Editing a minibinder against a Lactobacillales MAT domain-containing protein

The starting design was a helical minibinder of 64 residues, modelled against a malonyl-CoA:ACP transacylase (MAT) domain-containing protein from Lactobacillales.

Starting design: MNEKIKKLFEEKDAIPLPVYYQIFDNLTPEQEEFLKDFEEFLKKADKSKSFLDLLDEFRDKRFD

Target sequence: MKTVYLLNGQGSQYYHMGKSFYKKNLFFRNTLNNLNNKVKELFNISVLENIMDDSKKINTPFEDLTLSNLGIFFIQYGLFKVLEKEGILPDILVGVSFGECSCAIISKKISLEDGLKTIVTQSEFLKNATNSGYLININKDPEQSILKISNAEFAGKFSPGNYLVFIEKFEKAQEIVDYASFVNKTAVILPVKIPFHSRLIDDLNKEYLKIVKQNCIQYSSSEYEIYSSGRLKTDNNFSDQSFWDMIREPINFEEVISILERNSCRYIELGATNTLANSVRDIISDVSTSEVYELMGVFINTQRVIKNLSKE

Here is the predicted structure of the unmutated complex.
Amino acid sequence: MKTVYLLNGQGSQYYHMGKSFYKKNLFFRNTLNNLNNKVKELFNISVLENIMDDSKKINTPFEDLTLSNLGIFFIQYGLFKVLEKEGILPDILVGVSFGECSCAIISKKISLEDGLKTIVTQSEFLKNATNSGYLININKDPEQSILKISNAEFAGKFSPGNYLVFIEKFEKAQEIVDYASFVNKTAVILPVKIPFHSRLIDDLNKEYLKIVKQNCIQYSSSEYEIYSSGRLKTDNNFSDQSFWDMIREPINFEEVISILERNSCRYIELGATNTLANSVRDIISDVSTSEVYELMGVFINTQRVIKNLSKE
Amino acid sequence: MNEKIKKLFEEKDAIPLPVYYQIFDNLTPEQEEFLKDFEEFLKKADKSKSFLDLLDEFRDKRFD
């Protein structure tokens, strides 16, 4: 059975993410503190202090792209290091959107320093981009009936009934939300200023890639197989272009999991949420012998799950 | 029961916006039992502690 790590991107962040485990696990805390000190030294950015800001509530929209992308990575990297310390290693990394950057760092495809620099420069560039449209996450719609009757365009699919669409006008996005509620489905306009995974960001391509090139990233061989929601298997096909593709290509998470399900897998979501783990549960067949774990969530004691995984 | 505890999580701002609509859909029997036990724990809990600290304390006790 292959071990598969699932790494999410934008949409998985919230203020105080990882705080419980940070307080309880010395090794996780030291790992995150070391990352925080490095980012302060290199970029004068205080990640942990802003994520764990007592003036913020868990449900406060976490919209700062730089702090949120760094925070997502900090949690993913810290959890990876804790699992590694316990003798748990992946065979495969699966990255969704910016989570592919975490895959590149964790697999040593790129250095930690190159990865952090690129997260900072690309997030700062995107923060200044003009909003060109809206992303809407639709749930409980396995027939994609809302897409079919709307002017929205497809941006990706996570699992049956869980997909992403985009549209240029806010009032049209709100009409989709209202209609979904009327037909007892769920649609949420995502709190992001950039309509990732859509043609609406294509004007950003040239300057985005110019900045990636200026980072002078050094690419090495990957220690693990890497799958991307946008490009499928990518461990031998990672370059400056990949940093654009990860935010531009439609999300095909269901397709990645369907490929991996040709064999039984142990899926472990690294991060502060469980949304990819739940998507896997919705994709895999009733007869699948695959196992699915998340490390954090409402029902989860992180230390206990890691202890149980180390016994396997 | 699910609507009552769901409303409590909402009132305490304890559900991250990215996952709000998915947390309470399709609860397993074990997850339903977890929520029932947490509700009982809250009745006896030190109300000076934050909701998130109480959830954290409950998870620690439940998974000893």
């Amino acid at each position: 059975m292959k071990t598969v790590y699932l790494l999410n991107g934008q949409g998985s962040q919230y203020y105080h993410m990882g705080k419980s485990f940070y307080k309880k696990n010395l090794f996780f805390r030291n790992t995150l503190n070391n990352l925080n000190n490095k980012v302060k030294e290199l970029f004068n950015i205080s990640v942990l202090e802003n994520i764990m800001d007592d003036s913020k509530k868990i449900n406060t929209p976490f919209e700062d792209l730089t702090l949120s992308n760094l925070g997502i990575f900090f949690i993913q990297y810290g959890l990876f290091k804790v699992l590694e310390k316990e003798g748990i290693l992946p065979d495969i990394l699966v990255g969704v959107s910016f989570g592919e950057c975490s895959c590149a760092i964790i697999s040593k495809k790129i250095s930690l320093e190159d990865g952090l620099k690129t997260i900072v420069t690309q997030s700062e560039f995107l923060k200044n981009a003009t909003n060109s449209g809206y992303l809407i996450n639709i749930n409980k719609d396995p027939e994609q009936s809302i897409l079919k009757i709307s002017n929205a365009e497809f941006a990706g699919k996570f699992s049956p009934g869980n997909y992403l669409v985009f549209i240029e006008k806010f009032e049209k996005a709100q009409e989709i939300v209202d209609y979904a509620s009327f037909v007892n489905k769920t649609a949420v306009i995502l709190p992001v200023k950039i309509p990732f995974h859509s043609r609406l960001i294509d004007d950003l391509n040239k300057e985005y890639l110019k900045i990636v090139k200026q980072n002078c990233i050094q690419y090495s061989s990957s220690e693990y197989e890497i799958y991307s929601s946008g490009r499928l298997k990518t461990d031998n096909n990672f370059s400056d272009q990949s940093f654009w593709d990860m935010i531009r290509e439609p999300i095909n998470f269901e397709e990645v999991i369907s490929i991996l399900e040709r064999n039984s897998c142990r899926y472990i979501e690294l991060g502060a949420t469980n949304t990819l783990a739940n998507s896997v549960r919705d994709i895999i067949s009733d007869v699948s012998t695959s196992e699915v774990y998340e490390l954090m969530g409402v029902f989860i004691n992180t230390q206990r799950v890691i202890k149980n995984l180390s016994k396997e | 029961m699910n609507e009552k505890i769901k409303k409590l999580f909402e009132e305490k701002d304890a559900i991250p916006l990215p996952v709000y609509y998915q947390i309470f859909d399709n609860l397993t029997p074990e997850q339903e039992e977890f929520l029932k036990d947490f509700e009982e724990f809250l009745k006896k809990a030190d109300k000076s502690k934050s909701f998130l600290d109480l959830l954290d304390e409950f998870r620690d006790k439940r998974f000893d």

The binder's first loop lay against target Lys57, Ile58 and Asn59, and its second helix reached target Gly11, Thr186 and Thr275. Mostly nonpolar side chains gathered around target Val298 and Phe299, while aspartates on the fourth helix paired with target Lys23 and Lys24. Every structure here, like every gain, loss or neutral effect, was computed rather than measured.

1. Methionine in place of both Phe9 and Leu17, lysine in place of Pro18 and glycine in place of Arg59 were predicted to be severely damaging. Phe9 had packed on target Val298, Leu17 on target Asn59 and Pro18 on target Gly11, while Arg59 had hydrogen-bonded to the target backbone at Gly297 and Val298. The candidate could not be placed reliably, and no single edit could be blamed.

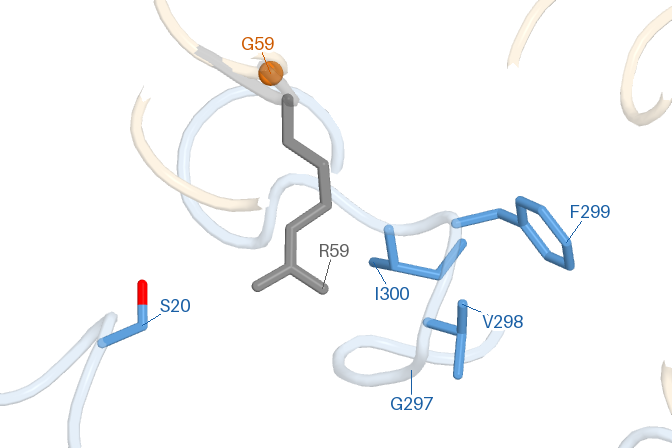
Glycine in place of Arg59 near target Gly297 and Val298, with the old side chain gray, the new residue orange and target residues blue. Throughout, dashed lines are the polar contacts of just the one model drawn; the description keeps to bonds found in a majority of the models.

2. The modelled interface deteriorated sharply with serine in place of Gln22, tryptophan in place of Asp25, asparagine in place of Arg59 and glutamine in place of Asp60. No dependable arrangement emerged. Removing the charges that had paired with target Lys140 and Lys24 may have contributed, as may shortening residue 59.

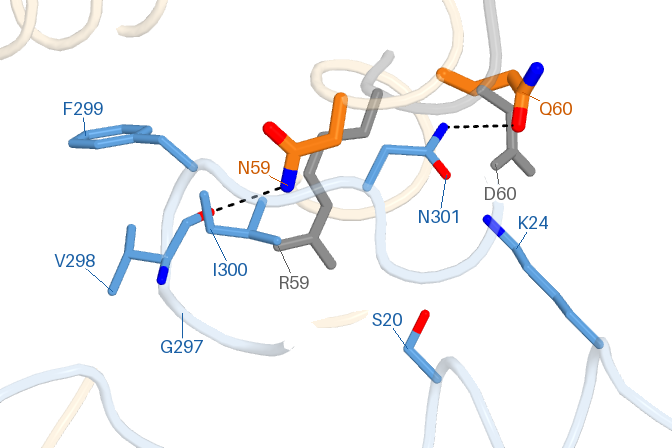
Asparagine in place of Arg59 and glutamine in place of Asp60, near target Lys24, Val298 and Asn301.

3. Glutamine in place of Pro18, in the second helix, was predicted to be advantageous. Proline had only rested against target Gly11, whereas glutamine hydrogen-bonded to the backbone of target Gly11 and Gln13, suggesting that this loop suited a flexible amide. Binder Asp13 and Ile15 also gained hydrogen bonds around target Asn59, although binder Asp53 lost its salt bridge to target Lys23. This candidate became the working design.

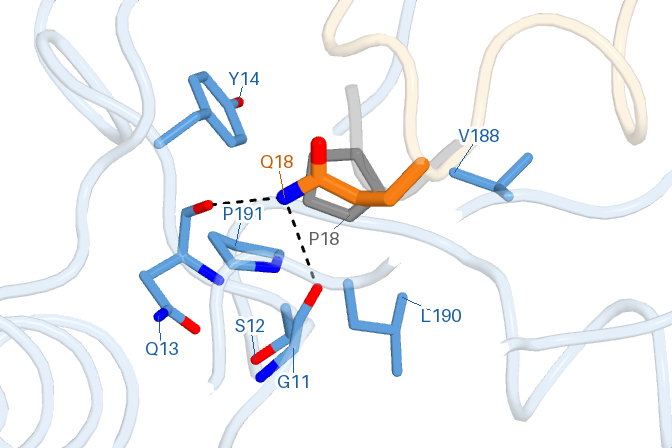
Glutamine in place of Pro18, beside target Gly11, Ser12 and Gln13.

4. With leucine in place of Asp13, tyrosine in place of both Asp25 and Asp64, and glutamine in place of Asp56, the modelled interface deteriorated greatly. Asp13 had bonded to target Ile58 and Asn59, Asp25 to target Lys140 and Asp56 to target Ser20; Asp64 had lacked a steady partner. Removing so much negative charge near target lysines was a plausible cause, but the candidate's position was too uncertain to tell.

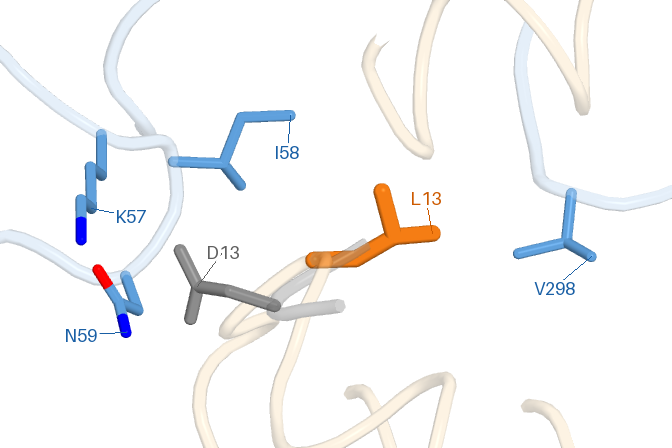
Leucine in place of Asp13, near target Lys57, Ile58 and Asn59.

5. Glutamine in place of Asp60, on its own, was predicted to be damaging. From the fourth helix, aspartate had formed a salt bridge with target Lys24 and a hydrogen bond with target Asn301. The longer, neutral glutamine merely grazed Asn301, which suggested that the short carboxylate mattered.

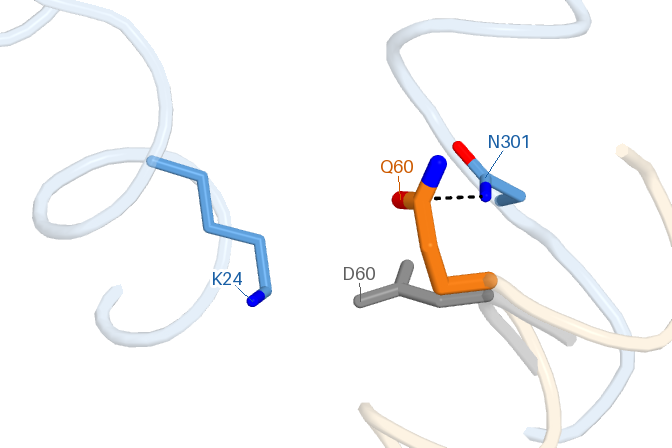
Glutamine in place of Asp60, with target Lys24 and Asn301.

6. Valine in place of Ala14, tryptophan in place of Phe34 and tyrosine in place of both Leu35 and Asp60 were predicted to be highly damaging. Phe34 and Leu35, in the third helix, had lain against target Phe299, where larger rings may have caused crowding. The charge at binder position 60 was also gone. Without a trustworthy model of the complex, these explanations could not be separated.

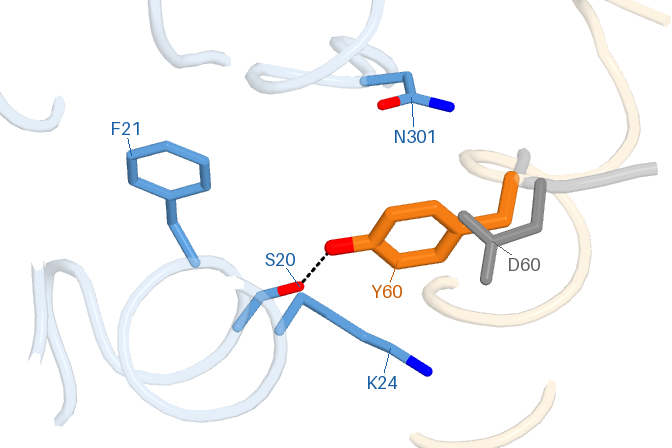
Tyrosine in place of Asp60, near target Ser20, Lys24 and Asn301.

7. Serine in place of Ile15 and histidine in place of Tyr21 made the modelled interface deteriorate. Ile15, in the first loop, had packed on target Val298 and bonded through its backbone to target Asn59; serine only brushed target Ile58 and Asn59. Histidine gave up tyrosine's packing on target Thr186 for a faint touch on target Val188. Both smaller side chains apparently covered less of the target, and nearby hydrogen bonds rearranged.

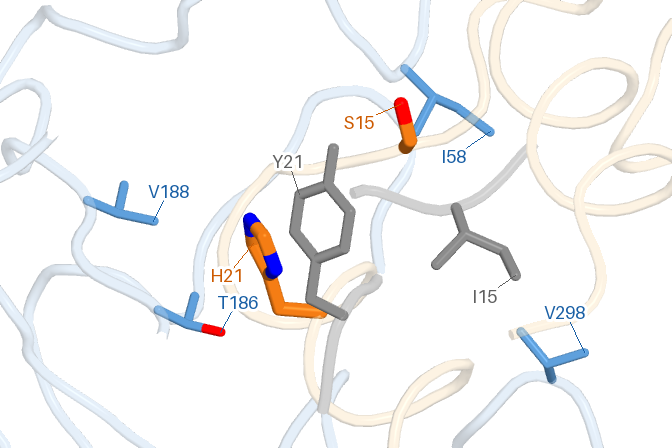
Serine in place of Ile15 and histidine in place of Tyr21, with target Ile58, Thr186, Val188 and Val298.

8. With glycine in place of Asp13 and glutamate in place of Phe63, the modelled interface improved. Gly13 bonded backbone to backbone with target Ile58 and Asn59, perhaps because glycine permits turns that other residues resist. Glu63 gave up phenylalanine's contacts with target Asn301 and Arg304, but the backbones of binder Arg59 and Arg62 now bonded to Arg304. Neither edit was isolated, and both entered the working design.

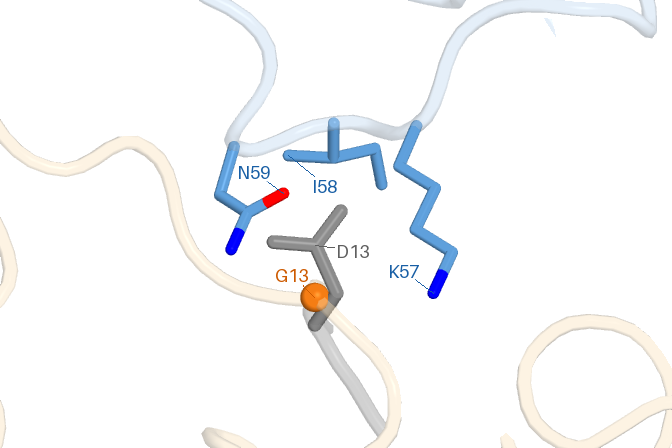
Glycine in place of Asp13, beside target Lys57, Ile58 and Asn59.

9. Asparagine in place of Ala14, arginine in place of Leu17 and aspartate in place of both Tyr21 and Glu63 were predicted to be strongly damaging. Tyr21's packing on target Thr186 and Val188 vanished, and none of the new charged residues found a lasting partner. Binder Gly13 also lost its backbone bonds, and binder Gln18 its bond to target Gly11, so the disturbance seemed to spread beyond the edited sites.

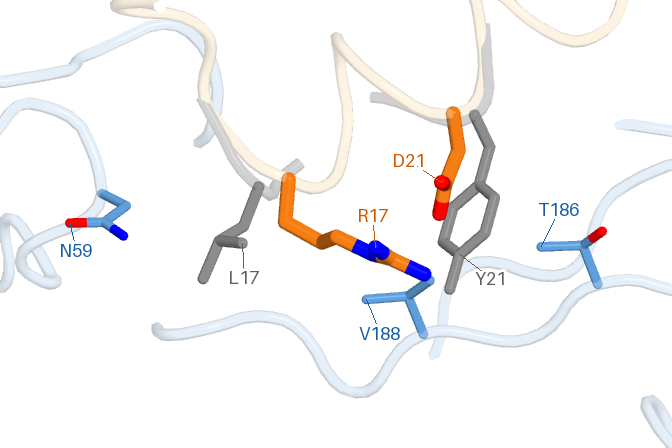
Aspartate in place of Tyr21 and arginine in place of Leu17, with target Asn59, Thr186 and Val188.

10. The modelled interface deteriorated with isoleucine in place of Leu35. Both isomers packed against target Phe299, so the contacts did not explain the result. Isoleucine branches closer to the backbone and may have suited the helix less well.

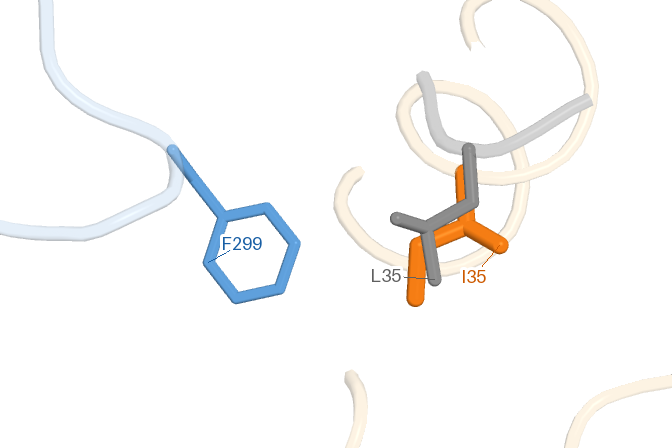
Isoleucine in place of Leu35, beside target Phe299.

11. Proline in place of Lys12, alanine in place of Gly13, phenylalanine in place of Gln22 and lysine in place of Asp25 were predicted to be very damaging. The candidate had no convincing position on the target. Proline and alanine may have constrained the turn beside target Ile58 and Asn59, while Lys25 reversed a charge that had complemented target Lys140.

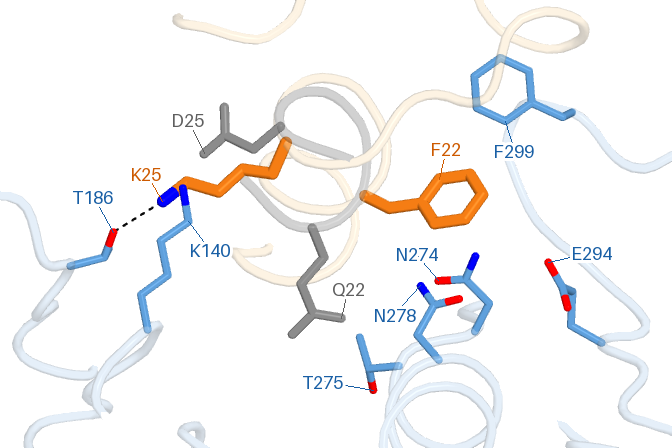
Phenylalanine in place of Gln22 and lysine in place of Asp25, near target Lys140 and Thr275.

12. Histidine in place of Gln18, with leucine in place of Arg62, was predicted to be damaging. Histidine kept the hydrogen bond to target Gly11 and added packing on target Pro191, but lost the bond to target Gln13. Leu62 preserved the backbone bond to target Arg304. The contacts therefore pointed tentatively to position 18, though both edits may have counted.

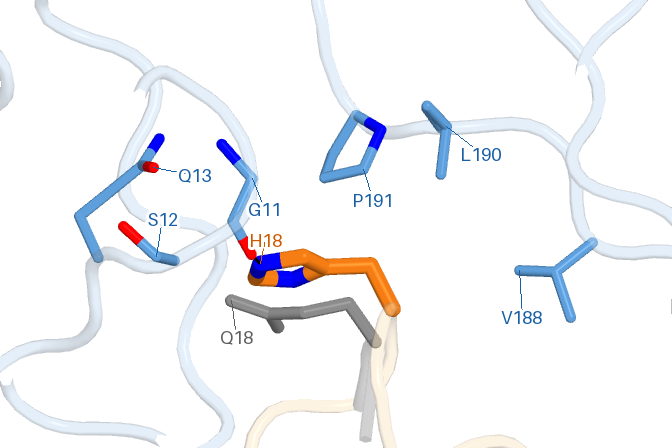
Histidine in place of Gln18, near target Gly11, Gln13 and Pro191.

13. Threonine in place of Glu10 and valine in place of Ile23 were predicted to be tolerated, with little overall change. Position 10, in the first helix, still only skimmed target Asn59, and valine packed on target Phe299 as isoleucine had. New polar contacts elsewhere, with target Asn278 and Arg304, brought no clear benefit, and the edits were not carried forward.

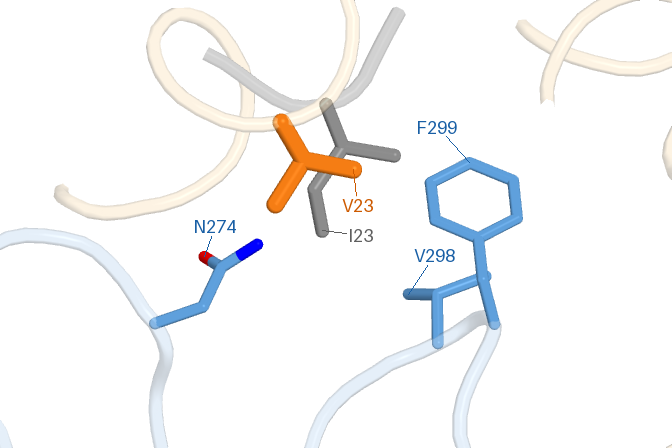
Valine in place of Ile23, with target Asn274, Val298 and Phe299.

14. With methionine in place of Phe9 as the sole edit, the modelled interface deteriorated severely. The first helix lost this residue's packing on target Val298, and contacts elsewhere with target Gln13 and Thr275 disappeared. New packing by binder Leu55 and Glu63 did not compensate. The rigid ring probably helped to seat the whole binder, and its loss may also have hurt the first candidate.

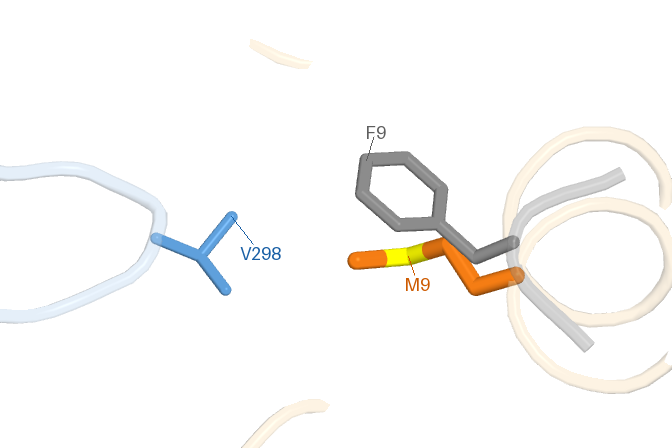
Methionine in place of Phe9, with target Val298.

15. Isoleucine in place of Arg59 was predicted to be damaging. It packed on target Asn301 but lost arginine's hydrogen bonds to target Gly297, Val298 and Arg304. A short hydrocarbon side chain cannot donate hydrogen bonds to backbone carbonyls, which likely made it a poor partner for this target loop.

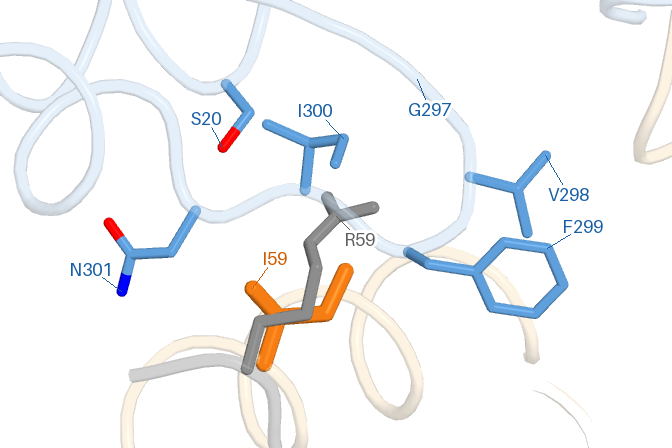
Isoleucine in place of Arg59, near target Gly297, Val298 and Asn301.

16. Leucine in place of Val19, phenylalanine in place of Ile23, tyrosine in place of Leu52 and proline in place of Glu63 together improved the modelled interface. Position 19 shifted from target Thr275 to Thr273, the new rings retained packing on target Phe299 and Ile58, and Pro63 lightly touched target Arg304. Binder Leu17, Tyr20 and Tyr21 gained contacts with target Pro61, Asn59 and Lys140, respectively, while losses included binder Asp25's salt bridge. Larger side chains may have settled the second helix more snugly, but no edit could be credited alone. All were kept.

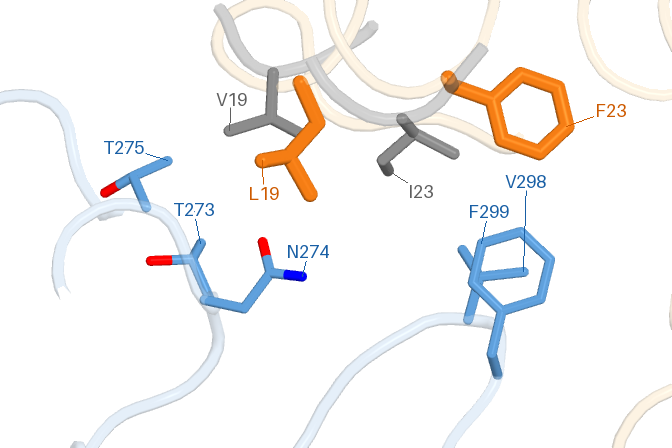
Leucine in place of Val19 and phenylalanine in place of Ile23, near target Thr273, Thr275 and Phe299.

This last candidate was the best overall, with a confidently modelled interface predicted to be far better than the starting one. It carried Gly13, Gln18, Leu19, Phe23, Tyr52 and Pro63.

Final design: MNEKIKKLFEEKGAIPLQLYYQFFDNLTPEQEEFLKDFEEFLKKADKSKSFYDLLDEFRDKRPD

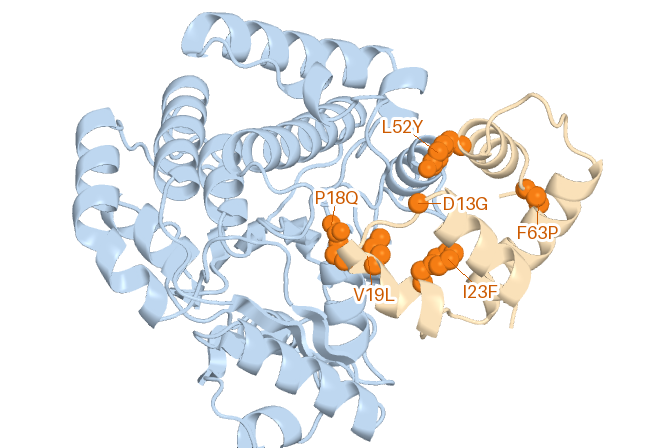
The final complex, with the target pale blue, the binder pale orange and side chains that differ from the start as orange spheres.

The predictions favored nonpolar packing around target Val298 and Phe299, supplied by an aromatic ring at binder position 9, leucine at 35 and a hydrophobic residue at 23, where size appeared more negotiable. Binder Phe34 stayed against this patch, and Tyr21 beside target Thr186, although neither was tested alone. Exposed target backbone favored hydrogen-bond partners: glutamine at binder position 18 for the loop at target Gly11, arginine at 59 for the loop at target Val298 and, less certainly, glycine at 13 beside target Ile58 and Asn59. Aspartate at binder position 60 suited target Lys24 and Asn301.

The clearest binder edits to avoid, according to the predictions, were methionine at 9, isoleucine at 35 or 59, and loss of the negative charge at 60. Combined edits also argued for caution in shrinking binder Ile15 or Tyr21, enlarging Phe34 and Leu35, or stiffening the turn at Gly13.